# Shaping a nanobody against mycothiol acetyltransferase

The target is mycothiol acetyltransferase from Planctomycetes bacterium Pla163. The site spans helices, strands and loops, offering a mix of aromatic side chains, charges and exposed backbone. The binder is a 122-residue nanobody, numbered sequentially rather than by an antibody scheme. All structures and binding outcomes here are computed, not measured.

Target sequence: MIRRLVPSDAEAFATLRSASLADVPDAFAASPATDRFTNTDAVRELLDPAAPAPVLGAFRGDELVGAAGLFVPHHAKMEHKAVVWGTYVMPAARGSGLGEALMRALVDAARAMPGIDWVALDVSVTAAAAHRLYERIGFSSWGLEPDGLRVAGRSIDVHHMGLRL

Starting nanobody: QVQLQESGGGLVQAGGSLRLSCAASGTFSSIYAMGWYRQAPGKERELVAGITSYGKTNYADSVKGRFTISRDNAKNTVYLQMNSLKPEDTAVYYCAVSLMPLTSLAGFEDYWGQGTQVTVSS

Predicted starting complex, target first:
Amino acid sequence: MIRRLVPSDAEAFATLRSASLADVPDAFAASPATDRFTNTDAVRELLDPAAPAPVLGAFRGDELVGAAGLFVPHHAKMEHKAVVWGTYVMPAARGSGLGEALMRALVDAARAMPGIDWVALDVSVTAAAAHRLYERIGFSSWGLEPDGLRVAGRSIDVHHMGLRL
Amino acid sequence: QVQLQESGGGLVQAGGSLRLSCAASGTFSSIYAMGWYRQAPGKERELVAGITSYGKTNYADSVKGRFTISRDNAKNTVYLQMNSLKPEDTAVYYCAVSLMPLTSLAGFEDYWGQGTQVTVSS
């Protein structure tokens, strides 16, 4: 089941976020030591119904097993964009179609946001399965950024992808 | 490279007022949230007040009605107006800023000021 997360989901999301940063450090620029959303109180604020952009969760029964969010850049010239962030599905839930269902729901959520007509994301080259998934959903790569991340001294290139709504 | 410049702390008599300010500068995309935390000797750091880019505010129960948080988006500056100060408000006050990521791979990272001492005497 895919649904928008609410403040009562904050502990589950913080746990999932911490697991994602430990599991795939090459897929995120964020680090556990500095990431805001491994803190439950910060997550309650993030999941406030009044927030302009949602975080969606993928559930097996009552268990949160995946999440992905949107944010809208605050710059006036960029208000037409929604940016995907924090996409993760736990290993035990991978290969079940939940990742695709989650991302299709996130794109649908972007379509419902007033004034949004472009969805953007970045994906590190080490996340090849995610890249293929985004292509299946309709995202197109428009650039490959060399040296997009430095993780433990290693250079990781980053795909820039977009989807016109 | 984010720099936070805190100001406004000091010594004040009980019942008095202080206004803290914190300006964020450097290279960053945009600010998601700003706020103030405090830490008294021997105690854990606690939230005092926060404000999001959408204007949502929150306050610790101990300061509601006495403290007001506000922000000037054009200056990337947050203010904490502290009225009716009590000796138990004595603490080091830390500015905290949460930035939006520069890429979709980054998190919303928090940055902290070095702290400013507020001392409220009886």
């Amino acid at each position: 089941m895919i649904r928008r997360l609410v403040p009562s989901d904050a502990e589950a999301f913080a746990t999932l976020r911490s697991a994602s940063l430990a599991d795939v450090p090459d897929a995120f620029a964020a680090s556990p030591a500095t990431d805001r959303f491994t803190n439950t109180d910060a997550v309650r604020e993030l999941l406030d119904p009044a927030a302009p952009a949602p975080v969606l969760g993928a559930f097996r029964g009552d268990e949160l097993v995946g999440a992905a969010g949107l944010f809208v850049p605050h710059h006036a010239k960029m208000e037409h964009k929604a940016v995907v962030w924090g996409t993760y599905v736990m290993p035990a839930a991978r290969g079940s179609g939940l990742g695709e269902a989650l991302m299709r729901a996130l794109v649908d959520a972007a379509r419902a946001m007033p004034g949004i007509d472009w969805v953007a994301l970045d994906v590190s080259v080490t996340a090849a399965a995610a890249h293929r998934l985004y292509e299946r959903i309709g995202f197109s790569s428009w650039g490959l950024e060399p040296d997009g991340l430095r993780v433990a001294g290693r250079s990781i290139d980053v795909h820039h992808m977009g989807l016109r709504l | 490279q984010v720099q936070l410049q805190e100001s406004g702390g000091g010594l004040v008599q009980a019942g008095g007022s202080l206004r803290l300010s914190c300006a964020a500068s450097g290279t960053f995309s945009s600010i998601y949230a700003m706020g103030w935390y405090r830490q008294a000797p021997g105690k854990e750091r606690e939230l005092v007040a926060g404000i999001t880019s959408y204007g949502k505010t929150n306050y610790a129960d101990s300061v509601k009605g006495r403290f007001t948080i506000s922000r000037d988006n054009a200056k990337n500056t947050v203010y904490l107006q502290m009225n009716s100060l009590k000796p138990e408000d004595t603490a080091v006050y830390y500015c905290a800023v949460s930035l939006m990521p520069l890429t979709s791979l980054a998190g919303f990272e928090d940055y902290w000021g070095q702290g400013t001492q507020v001392t409220v005497s009886s």

Each round makes substitutions in the working design, the best nanobody so far. They fall in its binding loops, CDR1, CDR2 and CDR3.

## Round 1: Ile31Val and Leu105Tyr

In CDR1, the backbone of Ile31 hydrogen-bonds to target His74. In CDR3, Leu105 nestles among target Phe28, Asp122, Leu149 and Val158 and pairs backbones with Ala29.

The predicted interaction suffers, and the starting design stays. No reliable pose emerges, so contacts cannot explain the loss.

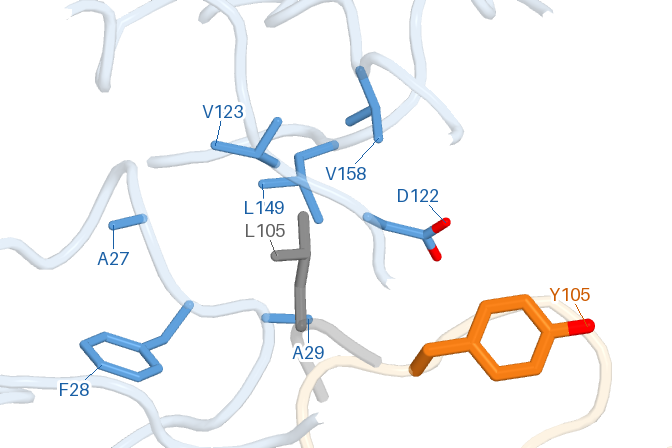
Leu105Tyr laid onto the earlier pose, with the old side chain gray, the new one orange and target residues, including Phe28, Leu149 and Val158, blue. Each close-up shows one of several predicted models, with close polar atoms joined by dashes; the text counts only contacts that most of the models share.

## Round 2: Ser29Tyr and Ser30Gly

These CDR1 serines only graze the target, Ser29 at His75 and Ser30 at His74.

The modelled interaction gains strength, and both substitutions are kept. Tyr29 lies against target Phe71, Pro73, Met78 and Val83, while Gly30 makes little contact. The ring plausibly covers a hydrophobic patch beyond serine's reach, though glycine's flexibility may also help.

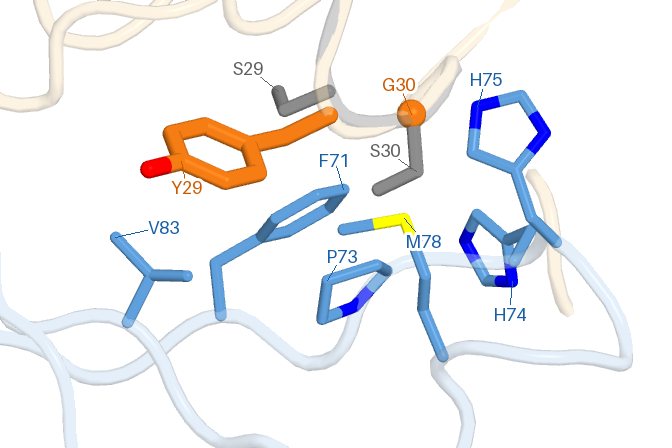
Ser29Tyr and Ser30Gly near target Phe71, Pro73, His74 and Met78, with the old binder laid onto the new pose.

## Round 3: Ser104Gln and Gly107Ser

In CDR3, Ser104 hydrogen-bonds to the backbone of target Val84 and Asp122 and rests against Trp85. Gly107 brushes target Arg17 and Trp85.

This swap is expected to leave a much weaker binder, and it yields no dependable pose. Glutamine may be too long for serine's bonds, or position 107 may lack room for a side chain.

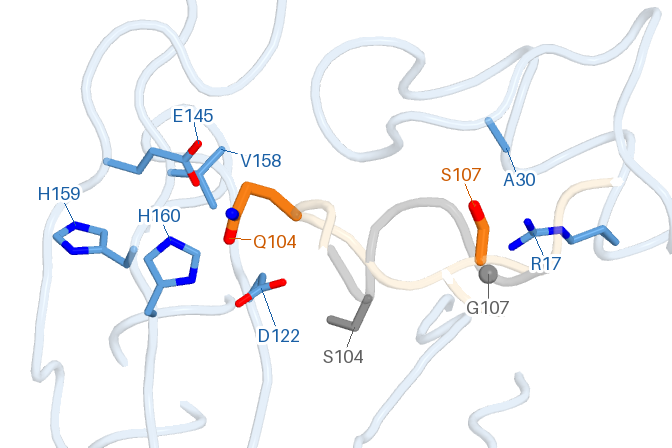
Ser104Gln and Gly107Ser laid onto the earlier pose, near target Arg17, Ala30 and Asp122.

## Round 4: Tyr29Asn and Ser98Asp

Tyr29 covers the patch around target Phe71, while Ser98 in CDR3 touches and hydrogen-bonds to target Arg36.

The computed verdict is probably a far worse binder, with no trustworthy pose. Aspartate looks like a natural partner for arginine, but losing the tyrosine ring may outweigh any attraction.

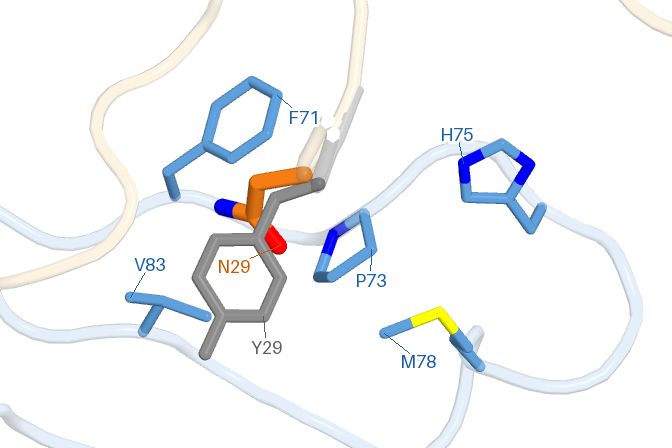
Tyr29Asn laid onto the earlier pose, beside target Phe71, Pro73 and Met78.

## Round 5: Tyr29Arg and Ser104Arg

Arginine replaces both Tyr29, on the hydrophobic patch, and Ser104, bonded to target Val84 and Asp122.

The predicted grip loosens sharply, and the nanobody cannot be placed with confidence. A long, charged side chain could be a poor fit at either spot.

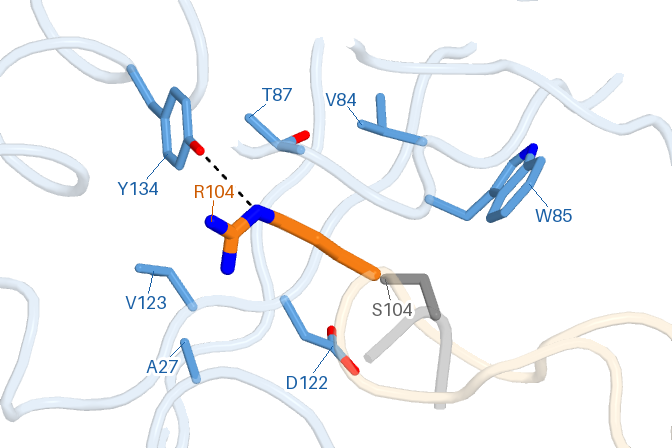
Ser104Arg among target Val84, Trp85, Asp122 and Tyr134.

## Round 6: Asn58Lys and Ser98Val

Asn58 in CDR2 has no lasting contact with the target. Ser98 still hydrogen-bonds to target Arg36.

The predicted interaction benefits, and both substitutions join the working design. Lys58 forms a salt bridge with target Glu45, despite sitting near the positive Arg36. Val98 gives up the hydrogen bond but stays against Arg36, and binder Tyr32 settles onto target Phe37 and Leu46. The new charge pair, the added packing or both could explain the gain.

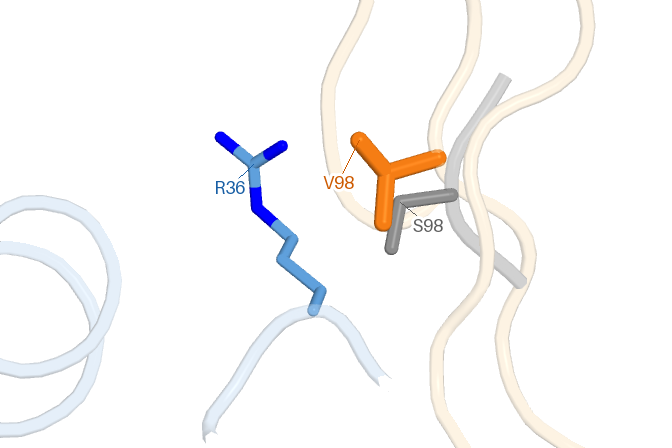
Ser98Val beside target Arg36.

## Round 7: Met100Leu and Ala106Gly

In CDR3, Met100 leans on target Phe71 and His74, while Ala106 skims target Arg17, Ala29 and Ala30.

The modelled interaction strengthens, so this pair carries forward. Both new residues keep the same partners, leaving no obvious local explanation. Binder Ile31 and Tyr32 gain hydrogen bonds to target His74 and Leu46 respectively, suggesting a subtle reseating.

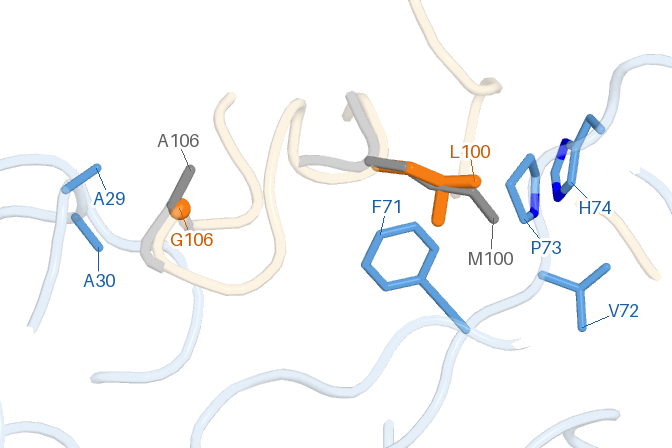
Met100Leu and Ala106Gly with target Ala29, Ala30, Phe71 and His74.

## Round 8: Tyr32Leu and Pro101Ala

Tyr32 presses against target Phe37 and Leu46 and hydrogen-bonds to the latter's backbone. Pro101 in CDR3 rests on target Phe71.

The exchange is predicted to make a much weaker binder. Leu32 retains only Phe37, and Ala101 has no consistent partner. Tyrosine's reach and hydroxyl may be missed, as may proline's packing and rigidity.

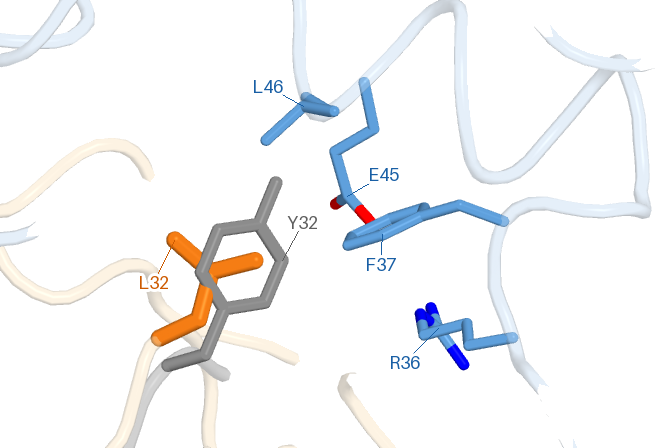
Tyr32Leu beside target Phe37, Glu45 and Leu46.

## Round 9: Gly30His and Ser104Tyr

Gly30 lightly touches target His74. Ser104 now sits against target Leu121 and hydrogen-bonds with Asp122.

The prediction points to a far worse binder, without a credible pose. Both substitutions put a ring in place of a tiny residue, so crowding is a reasonable guess.

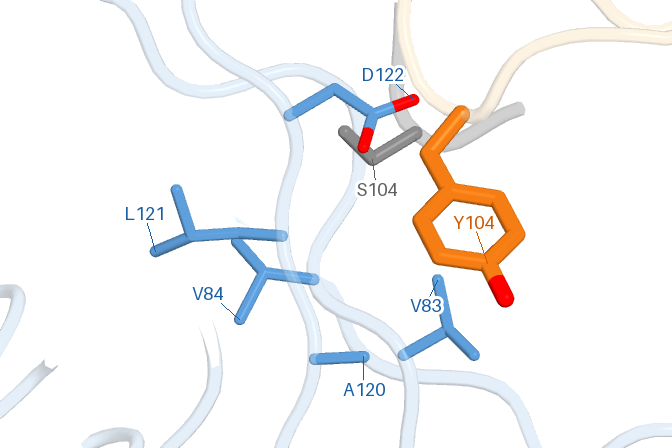
Ser104Tyr near target Val84, Leu121 and Asp122.

## Round 10: Phe108Met and Asp110Leu

In CDR3, Phe108 lies against target Phe37 and Trp85 and pairs backbones with Arg36. Asp110 forms a salt bridge with that same arginine.

The computed hold weakens greatly. Met108 keeps the backbone bond and Phe37 but loses Trp85, Leu110 hardly reaches Arg36, and binder Tyr32 loses its packing. Removing the ring and removing the charge may both contribute.

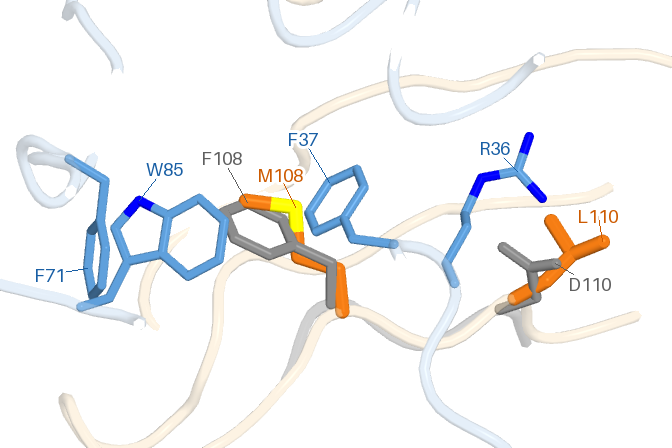
Phe108Met and Asp110Leu with target Arg36, Phe37 and Trp85.

## Round 11: Leu102Asp and Thr103Ser

In CDR3, Leu102 has no regular target partner, and Thr103 just brushes target Asp122.

The predicted interaction improves, and the working design takes both substitutions. Asp102 still lacks a partner, and Ser103 only grazes target Phe71 and Asp122. The effect may be indirect: neighboring Ser104 regains its hydrogen bond to target Val84 and packs against Asp122.

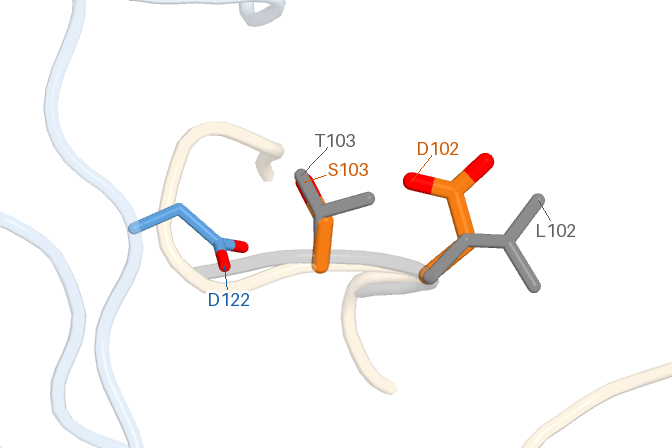
Leu102Asp and Thr103Ser with target Asp122.

## Round 12: Gly30Ser and Ser104Tyr

Gly30 skims target His74, while Ser104 bonds to target Val84 and Asp122 and touches Leu121.

The modelled interaction loses much of its strength, and no convincing pose appears. The starting design accommodates serine at position 30, so suspicion falls on Tyr104, although it is not tested alone.

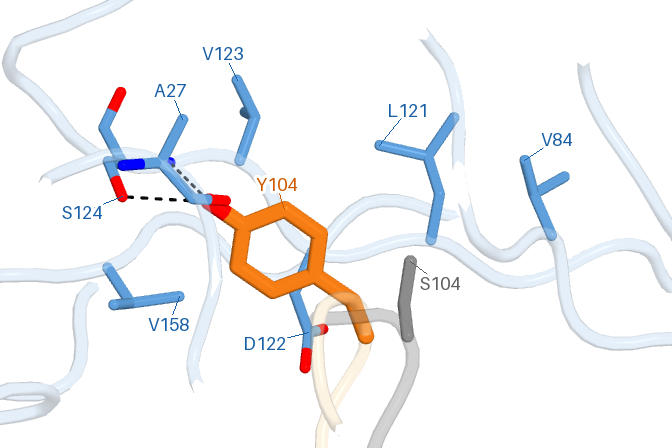
Ser104Tyr among target Val84, Leu121, Asp122 and Val158.

## Round 13: Tyr29Asn and Leu100Val

Tyr29 covers target Phe71, Pro73 and Met78 and pairs backbones with His74. Leu100 touches target Phe71 and His74.

These substitutions are expected to leave a weaker binder. Asn29 keeps the backbone bond but none of the packing, and Val100 reaches only Phe71. Both side chains seem too small to cover this surface.

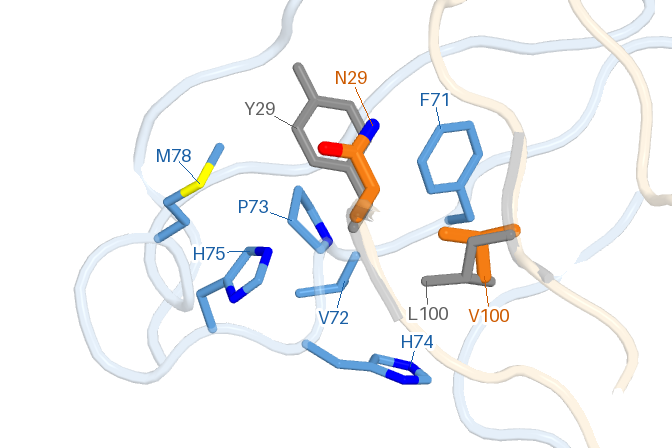
Tyr29Asn and Leu100Val beside target Phe71, Pro73, His74 and Met78.

## Round 14: Gly106Arg and Gly107Ala

Both glycines pass lightly over target Arg17 and Ala30, with Gly106 also near target Ala29 and Gly107 near target Asp35.

By the computed reading, this is probably a much poorer binder. Arg106 gains contact with Ala29 and Ala107 with Ala30, but their neighbors suffer. Binder Leu105 loses target Phe28 and a backbone bond to Ala30, while binder Phe108 loses its backbone bond to target Arg36. The added side chains likely push the loop out of position.

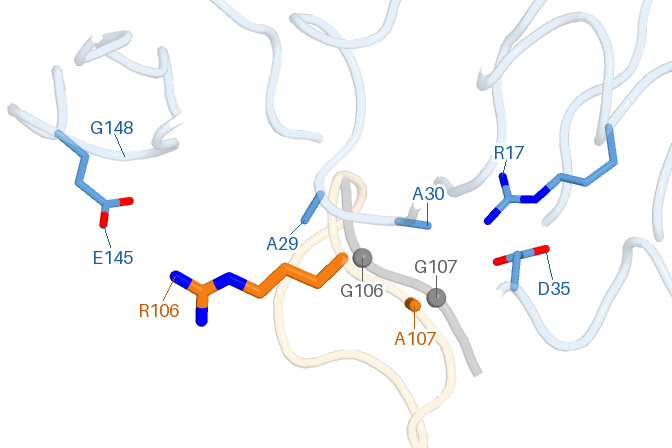
Gly106Arg and Gly107Ala near target Arg17, Ala29, Ala30 and Asp35.

## Round 15: Ser104Leu and Leu105Phe

Ser104 hydrogen-bonds to target Val84 and Asp122. Leu105 fits against target Phe28, Asp122 and Val158 and pairs backbones with Ala29 and Ala30.

The predicted grip becomes far looser. Leu104 touches target Val83, Ala120, Leu121 and Asp122, and Phe105 extends its packing to target Ala27, Ala29 and Leu149. Yet both positions lose their hydrogen bonds, and the extra packing apparently cannot compensate.

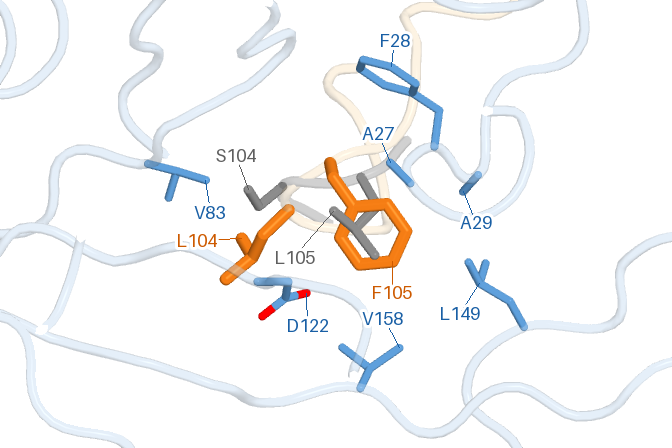
Ser104Leu and Leu105Phe among target Phe28, Val83, Asp122 and Leu149.

## What the target wants

The best design is the one from round 11, predicted to bind far better than the start and with a confidently modelled interface. It carries Ser29Tyr, Ser30Gly, Asn58Lys, Ser98Val, Met100Leu, Leu102Asp, Thr103Ser and Ala106Gly.

Final nanobody: QVQLQESGGGLVQAGGSLRLSCAASGTFYGIYAMGWYRQAPGKERELVAGITSYGKTKYADSVKGRFTISRDNAKNTVYLQMNSLKPEDTAVYYCAVVLLPDSSLGGFEDYWGQGTQVTVSS

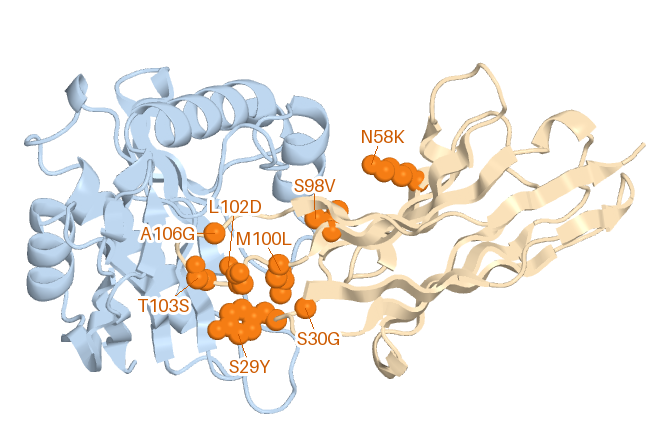
The final complex, with the target pale blue, the binder pale orange and side chains that differ from the start as orange spheres.

Because the substitutions come in pairs, lessons about single positions remain inferences. The predictions favor a CDR3 that lies close enough to bond with the target's backbone: small, polar serine at 104, leucine at 105 and glycines at 106 and 107.

They also favor covering the target's hydrophobic surfaces. Binder Tyr29, Leu100 and Pro101 gather around target Phe71, while the rings of binder Tyr32 and Phe108 meet target Phe37, with Phe108 also reaching target Trp85. Complementary charges complete the fit, as binder Lys56, Lys58 and Asp110 pair with target Asp48, Glu45 and Arg36 respectively.

The predictions argue against adding bulk at binder positions 104 to 107, removing the rings at 29, 32 and 108, or trading hydrogen bonds to the target's backbone for more packing.